# Shaping a nanobody against the toxin RelE

The target is the addiction module toxin RelE from the Microgenomates group.

Target sequence: MYKIVYYENDHGDVPVSDFLDKQNSKVQTKIIKHVSLLAKEGRNLRRPYADYLRDGMYELRVKFSPNEYRMLYFFFQRTDIVITHGFVKKTDQVPESEVLKALKYKLDYERRNKNEQRLLQK

Starting nanobody, numbered sequentially along its chain: EVQLVESGGGLVQPGGSLRLSCAASGFNFIIYSMSWVRQAPGKGLEWVSYISFILDSTNYADSVKGRFTISRDNSKNTLYLQMNSLRAEDTASYYCARYSSSGKVLDVWGQGTLVTVSS

Predicted structure:
């Protein structure tokens, strides 16, 4: 089972939290159930629940009529799934702007957590 | 302001039960894992129980397994600790605490609630 981590920038902002605050409790609950499935299945989670995008980024898919929701995530170390942010999907494909945002967050997370990785390896 | 406020402590006889509550405010409770930590008089902190924000993921210290149950109600932003079959050694101040978004450290603590188990 993987540990779920929410990306947090160096100002303490948590984009996943900001996104969920805009959703009603039923949507939040369904999203958390899908995050639970992701934590259990990890790299084995596939369509229709998850898919690979590019550059180490994945999408978690949540449907709650009439909307489709996405949470973008990546794997860090052998044990962690880092969720960068969520959005409501309005097109057939994940917009390039959302993928670029996730990649920016991924690079920031990896840079800031490099030294901690070295300590844990010891 | 991010806050955790414990309640439900008190005096109880050995073998009795208490339910502790921890009211959370100022943050999105549903996405954070939580713990109960206790401190007996004159002793250090002892981790008691953990609940992840992911359903069915709980863990307990060996000293409380089978007697204590951690739970959460996301609709009320509240963490609970049901304590059954209480013993004198359970006497402590009980703190609820929130894990950081990384899940690595406890970054917000309550003020604690005192549980005294005595005849």
């Amino acid at each position: 089972m993987y540990k779920i981590v929410y990306y947090e920038n160096d100002h303490g902002d948590v984009p996943v939290s900001d996104f969920l605050d805009k959703q009603n409790s039923k949507v939040q609950t369904k999203i958390i159930k899908h995050v639970s499935l992701l934590a259990k299945e990890g790299r084995n989670l596939r369509r229709p629940y998850a898919d690979y995008l590019r550059d180490g980024m994945y999408e978690l898919r949540v449907k709650f009529s009439p909307n489709e929701y996405r949470m973008l995530y990546f794997f860090f170390q052998r044990t962690d799934i880092v969720i960068t942010h969520g959005f409501v999907k309005k097109t057939d494909q994940v917009p390039e702007s959302e993928v670029l945002k996730a990649l920016k967050y991924k690079l920031d997370y990896e840079r800031r957590n490099k030294n901690e990785q070295r300590l844990l390896q010891k | 302001e991010v806050q955790l406020v414990e309640s439900g402590g008190g005096l109880v006889q050995p073998g009795g039960s208490l339910r502790l509550s921890c009211a959370a405010s100022g943050f999105n409770f549903i996405i954070y894992s939580m713990s109960w930590v206790r401190q007996a008089p004159g002793k250090g902190l002892e981790w008691v129980s953990y609940i992840s924000f992911i359903l069915d993921s709980t863990n307990y210290a060996d000293s409380v397994k089978g007697r204590f149950t951690i739970s959460r109600d996301n609709s009320k932003n509240t963490l609970y600790l049901q304590m059954n079959s209480l013993r004198a050694e359970d006497t402590a101040s009980y703190y609820c605490a929130r894990y950081s978004s990384s899940g690595k450290v406890l970054d917000v603590w309550g003020q604690g609630t005192l549980v005294t188990v005595s005849s």

All structures here are computed, so every effect on binding is a prediction rather than a measurement.

## CDR3 and CDR1

In the computational model, does S101T tighten or loosen the complex with the target? It tightens the modelled complex. The starting design cannot be placed reliably on RelE, so Ser101 in CDR3 has no trustworthy contacts to compare. Thr101 hydrogen-bonds to the target's Glu8 and rests against its Val14. Threonine keeps serine's hydroxyl and adds a methyl group, which plausibly suits a spot with both an acidic and a nonpolar neighbour. This design becomes the baseline, the best so far, on which the next round builds.

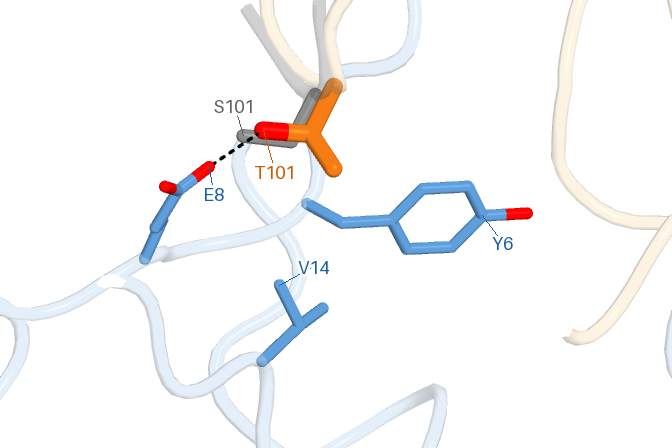
S101T is shown with the old side chain in gray, the new one in orange, and the target's Tyr6, Glu8 and Val14 in blue. Throughout, dashed lines are the polar contacts of just the one model drawn; some don't hold up in repeat predictions, and the text doesn't count them.

Is N28T positive, negative or null for predicted affinity? Positive, most likely. In CDR1, Asn28 hydrogen-bonds to the target's Asp21. Thr28 keeps that bond, adds one to Ser17, and lies against Ser17 and Leu20 on the same target helix, although the binder's Ile31 loses touch with Ser17. A compact side chain that reaches the nonpolar Leu20 seems to fit this surface better. N28T joins the baseline.

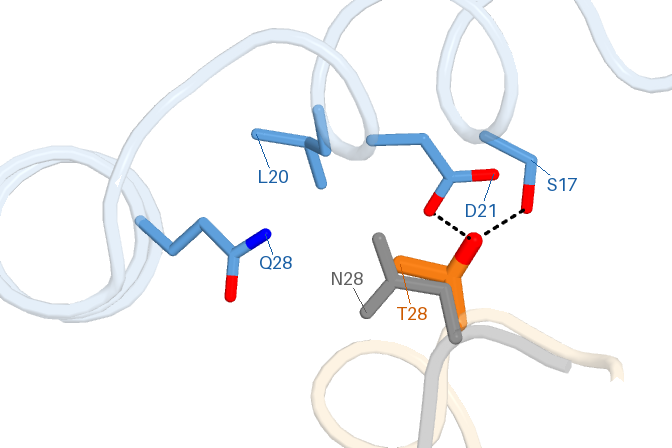
N28T is shown with the target's Ser17, Leu20, Asp21 and Gln28.

Should T28R be avoided? Yes, predicted binding drops sharply. Thr28 sits snugly against the target's Ser17, Leu20 and Asp21, whereas with Arg28 the nanobody has no dependable placement. Arginine might look like a good partner for Asp21, but it is probably too long for a position so near the helix. Thr28 stays.

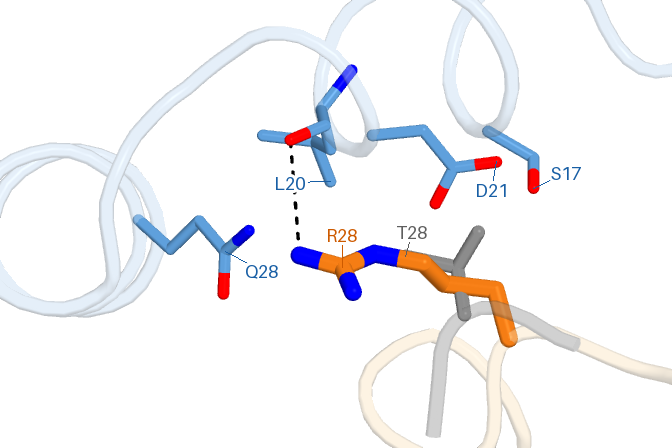
T28R is shown against the target's Ser17, Leu20, Asp21 and Gln28.

What consequence does I31P have for binding to the target? Binding is predicted to become much weaker. Ile31 in CDR1 leans on the target's Tyr6, and with Pro31 the modelled arrangement becomes uncertain. Proline has a shorter nonpolar reach and also restricts the backbone, and either could be responsible. The baseline keeps Ile31.

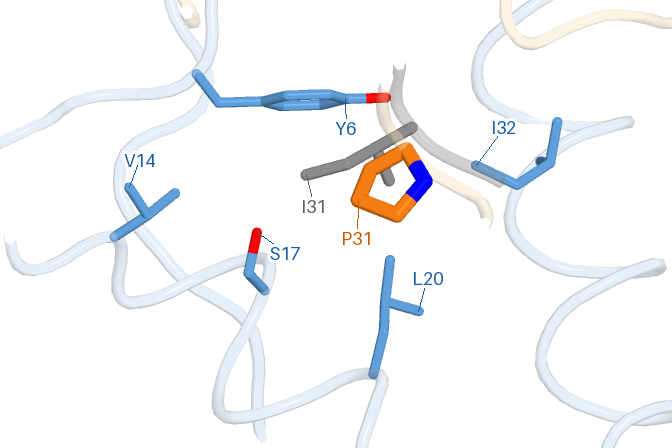
I31P is shown with the target's Tyr6, Val14, Ser17, Leu20 and Ile32.

## CDR2

Would the binder bind better or worse after I54K? Neither; predicted binding is similar. Ile54 in CDR2 touches the target's Ser36. Lys54 keeps that contact and extends to Ala39, while the binder's Phe53 picks up the target's Ile32. The added contacts bring no clear benefit, which suggests that this position is not simply asking for more surface. The edit is not carried forward.

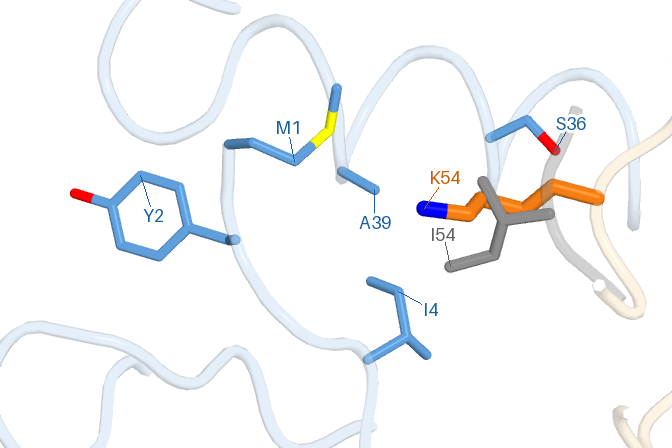
I54K is shown with the target's Ile4, Ser36 and Ala39.

Does F53I help or hurt predicted binding? Neither. Phe53 lies against Ile4 and Tyr6 on a target strand. Ile53 instead meets Ile32 on a target helix, and the binder's Leu55 lets go of the target's Ser36. One nonpolar contact appears to stand in for another, so an aromatic ring does not seem essential here. With nothing gained, Phe53 remains.

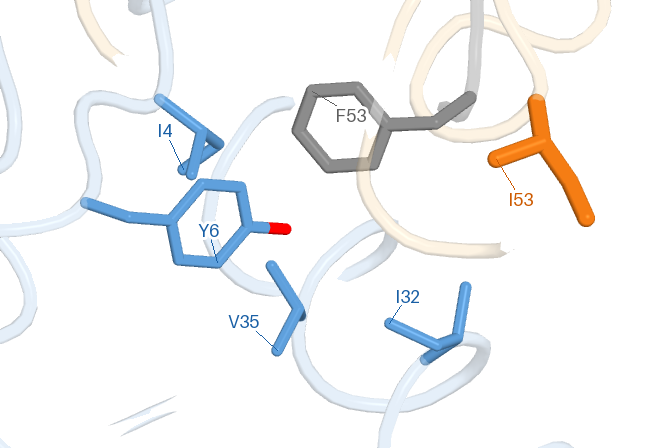
F53I is shown among the target's Ile4, Tyr6, Ile32 and Val35.

Does F53W tighten or loosen the modelled complex? It loosens it greatly. Phe53 fits against the target's Ile4 and Tyr6, but the Trp53 design finds no convincing position on RelE. Since the smaller isoleucine is tolerated, the likely problem is that tryptophan's double ring is too bulky for the space between strand and helix. The baseline is unchanged.

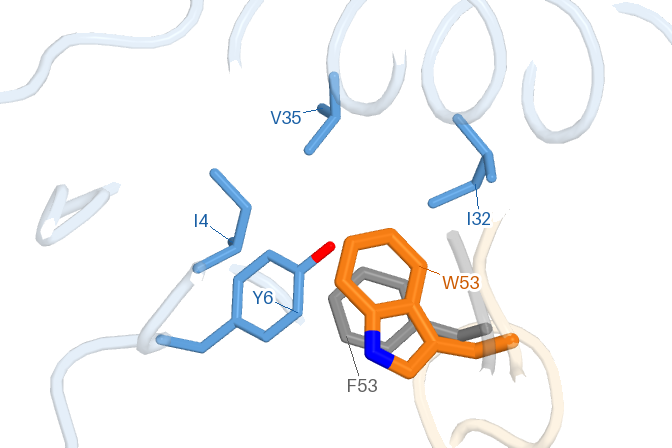
F53W is shown among the target's Ile4, Tyr6, Ile32 and Val35.

## Side-chain size and polarity across the loops

How does T28A rate for predicted affinity: positive, negative or null? Null, most likely. Ala28 gives up threonine's hydrogen bond to the target's Asp21, yet still bonds to Ser17 through the backbone and nestles against Ser17 and Leu20. Elsewhere, the binder's Ile31 regains the target's Ser17, and its Leu55 loses Ser36. The hydroxyl at position 28 therefore looks dispensable, provided a small side chain still meets Leu20. The baseline retains Thr28.

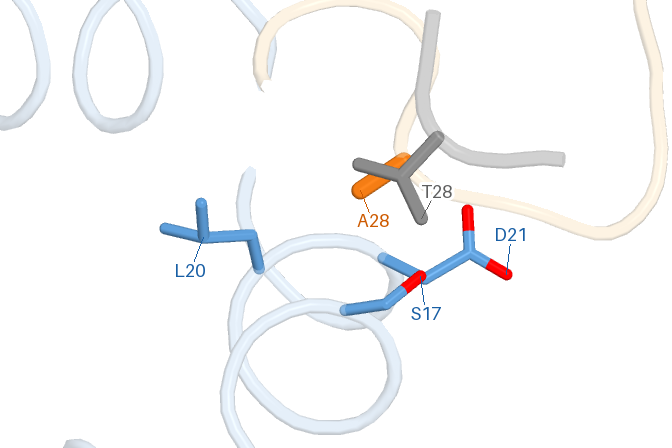
T28A is shown beside the target's Ser17, Leu20 and Asp21.

Is I31V an edit to avoid? Yes, binding is expected to drop. Ile31 reaches the target's Tyr6, while Val31, only one carbon smaller, leaves the docking in doubt. Valine lacks proline's backbone restriction, so the two results together suggest that isoleucine's full reach matters. Ile31 stays.

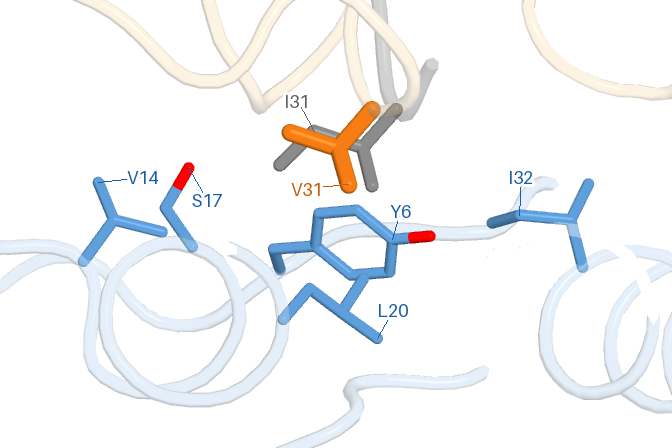
I31V is shown with the target's Tyr6, Val14, Ser17, Leu20 and Ile32.

What does F53Y do to binding in the model? Predicted binding becomes weaker. Tyr53 touches the target's Ile4 and Tyr6 just as Phe53 does, so the contacts do not explain the loss. One possibility is that the added hydroxyl is unwelcome in a tight, mostly nonpolar site. The edit is dropped.

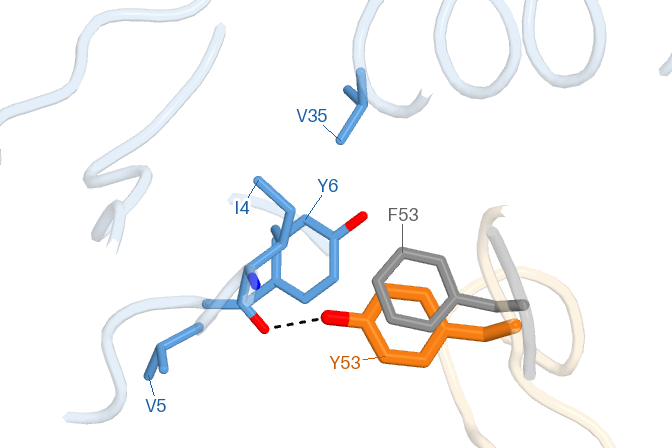
F53Y is shown with the target's Ile4, Val5, Tyr6 and Val35.

After T101E, would the binder be expected to bind better or worse? Much worse, apparently. Thr101 hydrogen-bonds to the target's Glu8 and touches its Val14, whereas Glu101 leaves the complex without a credible arrangement. A longer, negatively charged side chain probably repels Glu8 and makes a poor neighbour for Val14. The baseline keeps Thr101.

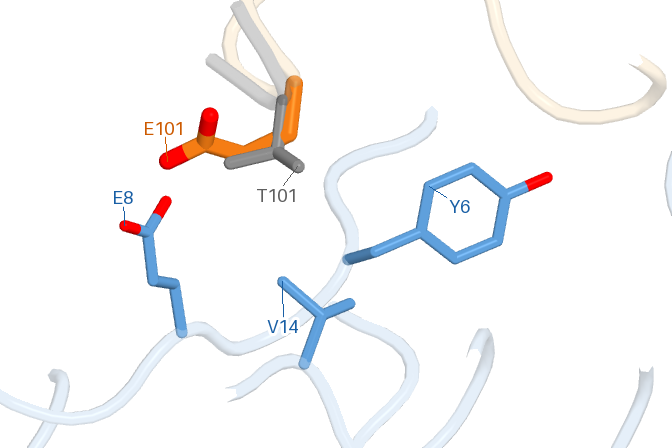
T101E is shown near the target's Tyr6, Glu8 and Val14.

In the model, does T28S help or hurt? It hurts predicted binding. Ser28 still hydrogen-bonds to the target's Asp21 and, through the backbone, to Ser17, but it loses threonine's contact with Leu20. The binder's Ile31 also gains the target's Ser17, and its Leu55 loses Met1. A pattern emerges at position 28: threonine and alanine touch Leu20 and fare alike, while serine and asparagine bond to Asp21, miss Leu20 and fare worse. The nonpolar contact seems to count for more than that hydrogen bond. Thr28 remains.

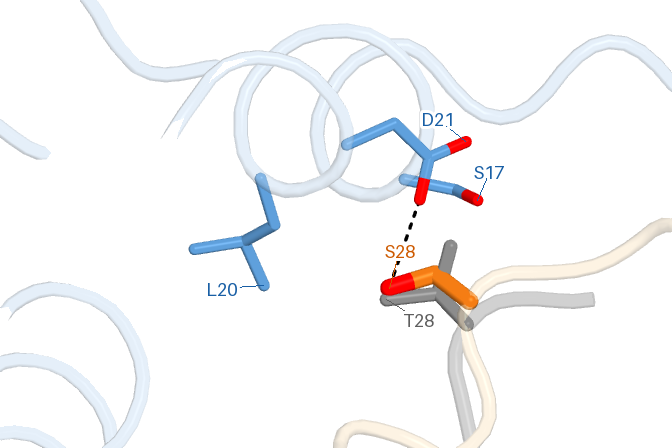
T28S is shown beside the target's Ser17, Leu20 and Asp21.

Is the computed complex tighter or looser with I30F? It is looser. Ile30 in CDR1 sits against the target's Gln28 and Ile32, and Phe30 keeps both while spreading onto Leu20. However, the binder's Thr28 no longer nestles against the target's Ser17 and Leu20. The binder's Ile31 gains Ser17, and its Leu55 loses Met1. The ring appears to win Leu20 by crowding out a well-placed neighbour. The baseline keeps Ile30.

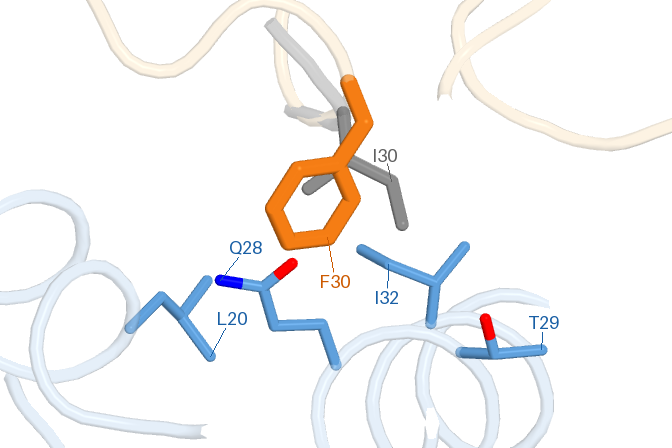
I30F is shown with the target's Leu20, Gln28, Thr29 and Ile32.

## The helix face and neighbouring strands

Would you rate I54D as positive, negative or null for predicted affinity? Strongly positive, most likely. Ile54 merely touches the target's Ser36, whereas Asp54 also hydrogen-bonds to it. The surrounding CDR2 contacts change too: Phe53 gains the target's Ile32 and Val35, Asp56 forms a salt bridge with the target's Lys40, and Leu55 leaves Met1 and Ser36. A short hydrogen-bond acceptor may seat the loop against this helix in a way that isoleucine and lysine cannot. I54D enters the baseline.

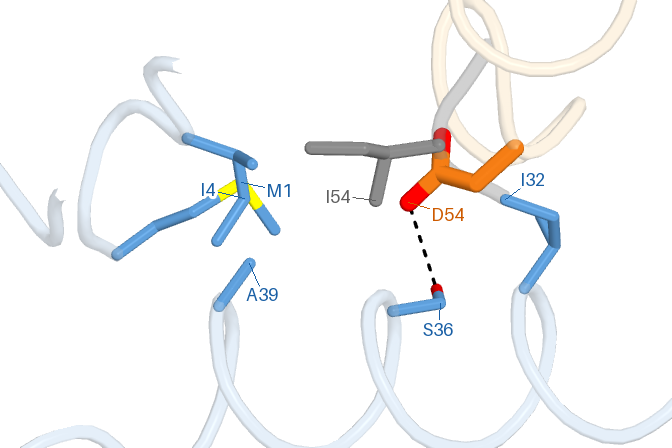
I54D is shown with the target's Ile4, Ile32, Ser36 and Ala39.

With Asp54 in place, should I30F be avoided? Yes, predicted binding falls steeply. Phe30 again adds the target's Leu20 to the Gln28 and Ile32 contacts of Ile30, and again the binder's Thr28 loses Leu20. The binder's Ser102 also loses a backbone hydrogen bond to the target's Lys3. New contacts from Ile31 to the target's Ser17 and from Thr101 to its Glu8 do not compensate. Seeing Thr28 lose Leu20 in both backgrounds supports the crowding explanation. Ile30 stays.

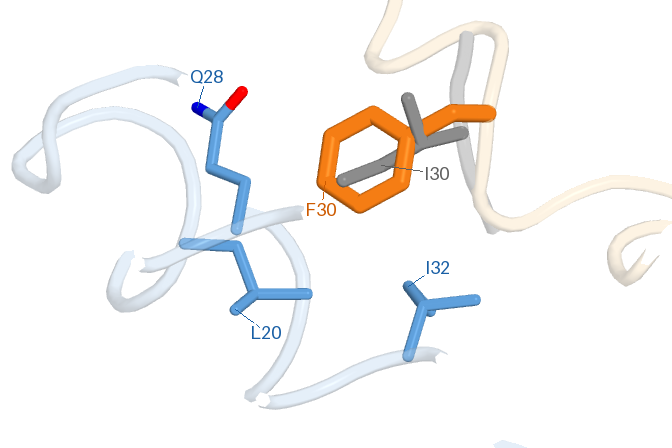
I30F in the Asp54 background is shown with the target's Leu20, Gln28 and Ile32.

What consequence does K104R have for predicted binding? It becomes stronger. Lys104 in CDR3 forms a salt bridge with the target's Glu116, while Arg104 pairs with its Asp80 instead and lies along its Lys3. The backbone hydrogen bond to Lys3 passes from the binder's Ser102 to Gly103, and Thr101 settles against the target's Glu8. The charge is unchanged, so arginine's longer reach and broad, flat tip may be what draws CDR3 onto these strands. K104R is carried forward.

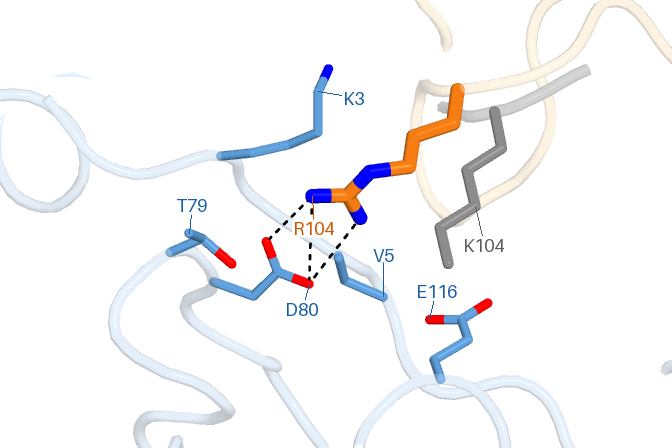
K104R is shown with the target's Lys3, Val5, Thr79, Asp80 and Glu116.

## The interface as a whole

The best design combines N28T, I54D, S101T and K104R. It is predicted to bind far better than the starting nanobody, and its interface is modelled with confidence.

Final sequence: EVQLVESGGGLVQPGGSLRLSCAASGFTFIIYSMSWVRQAPGKGLEWVSYISFDLDSTNYADSVKGRFTISRDNSKNTLYLQMNSLRAEDTASYYCARYSTSGRVLDVWGQGTLVTVSS

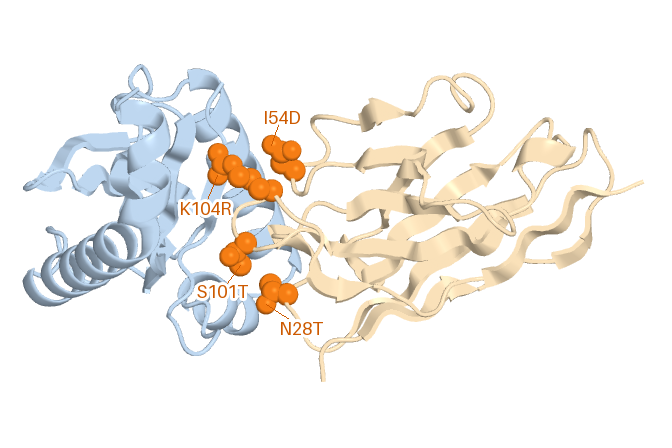
The whole final complex is shown with the target in pale blue, the binder in pale orange, and the side chains that differ from the start as orange spheres.

In CDR1, the predictions favor a small residue at position 28 that reaches the target's Leu20, with threonine and alanine about equal. They favor Ile30 against the target's Gln28 and Ile32, and Ile31 against its Tyr6.

In CDR2, they favor a medium-sized nonpolar side chain at position 53, where phenylalanine covers the target's Ile4, Tyr6, Ile32 and Val35. Beside it, Asp54 bonds to the target's Ser36 and Asp56 pairs with its Lys40.

In CDR3, they favor Thr101, which hydrogen-bonds to the target's Glu8 and Tyr6 backbone and touches its Val14. Gly103 makes a backbone hydrogen bond to the target's Lys3, and Arg104 pairs with its Asp80.

The predictions argue against extra bulk (Arg28, Phe30, Trp53), lost nonpolar reach (Ser28, Val31, Pro31), a hydroxyl on the ring at position 53, and a negative charge at position 101. Overall, they favor closely fitted nonpolar side chains, flanked by polar and charged groups that each have a partner on RelE.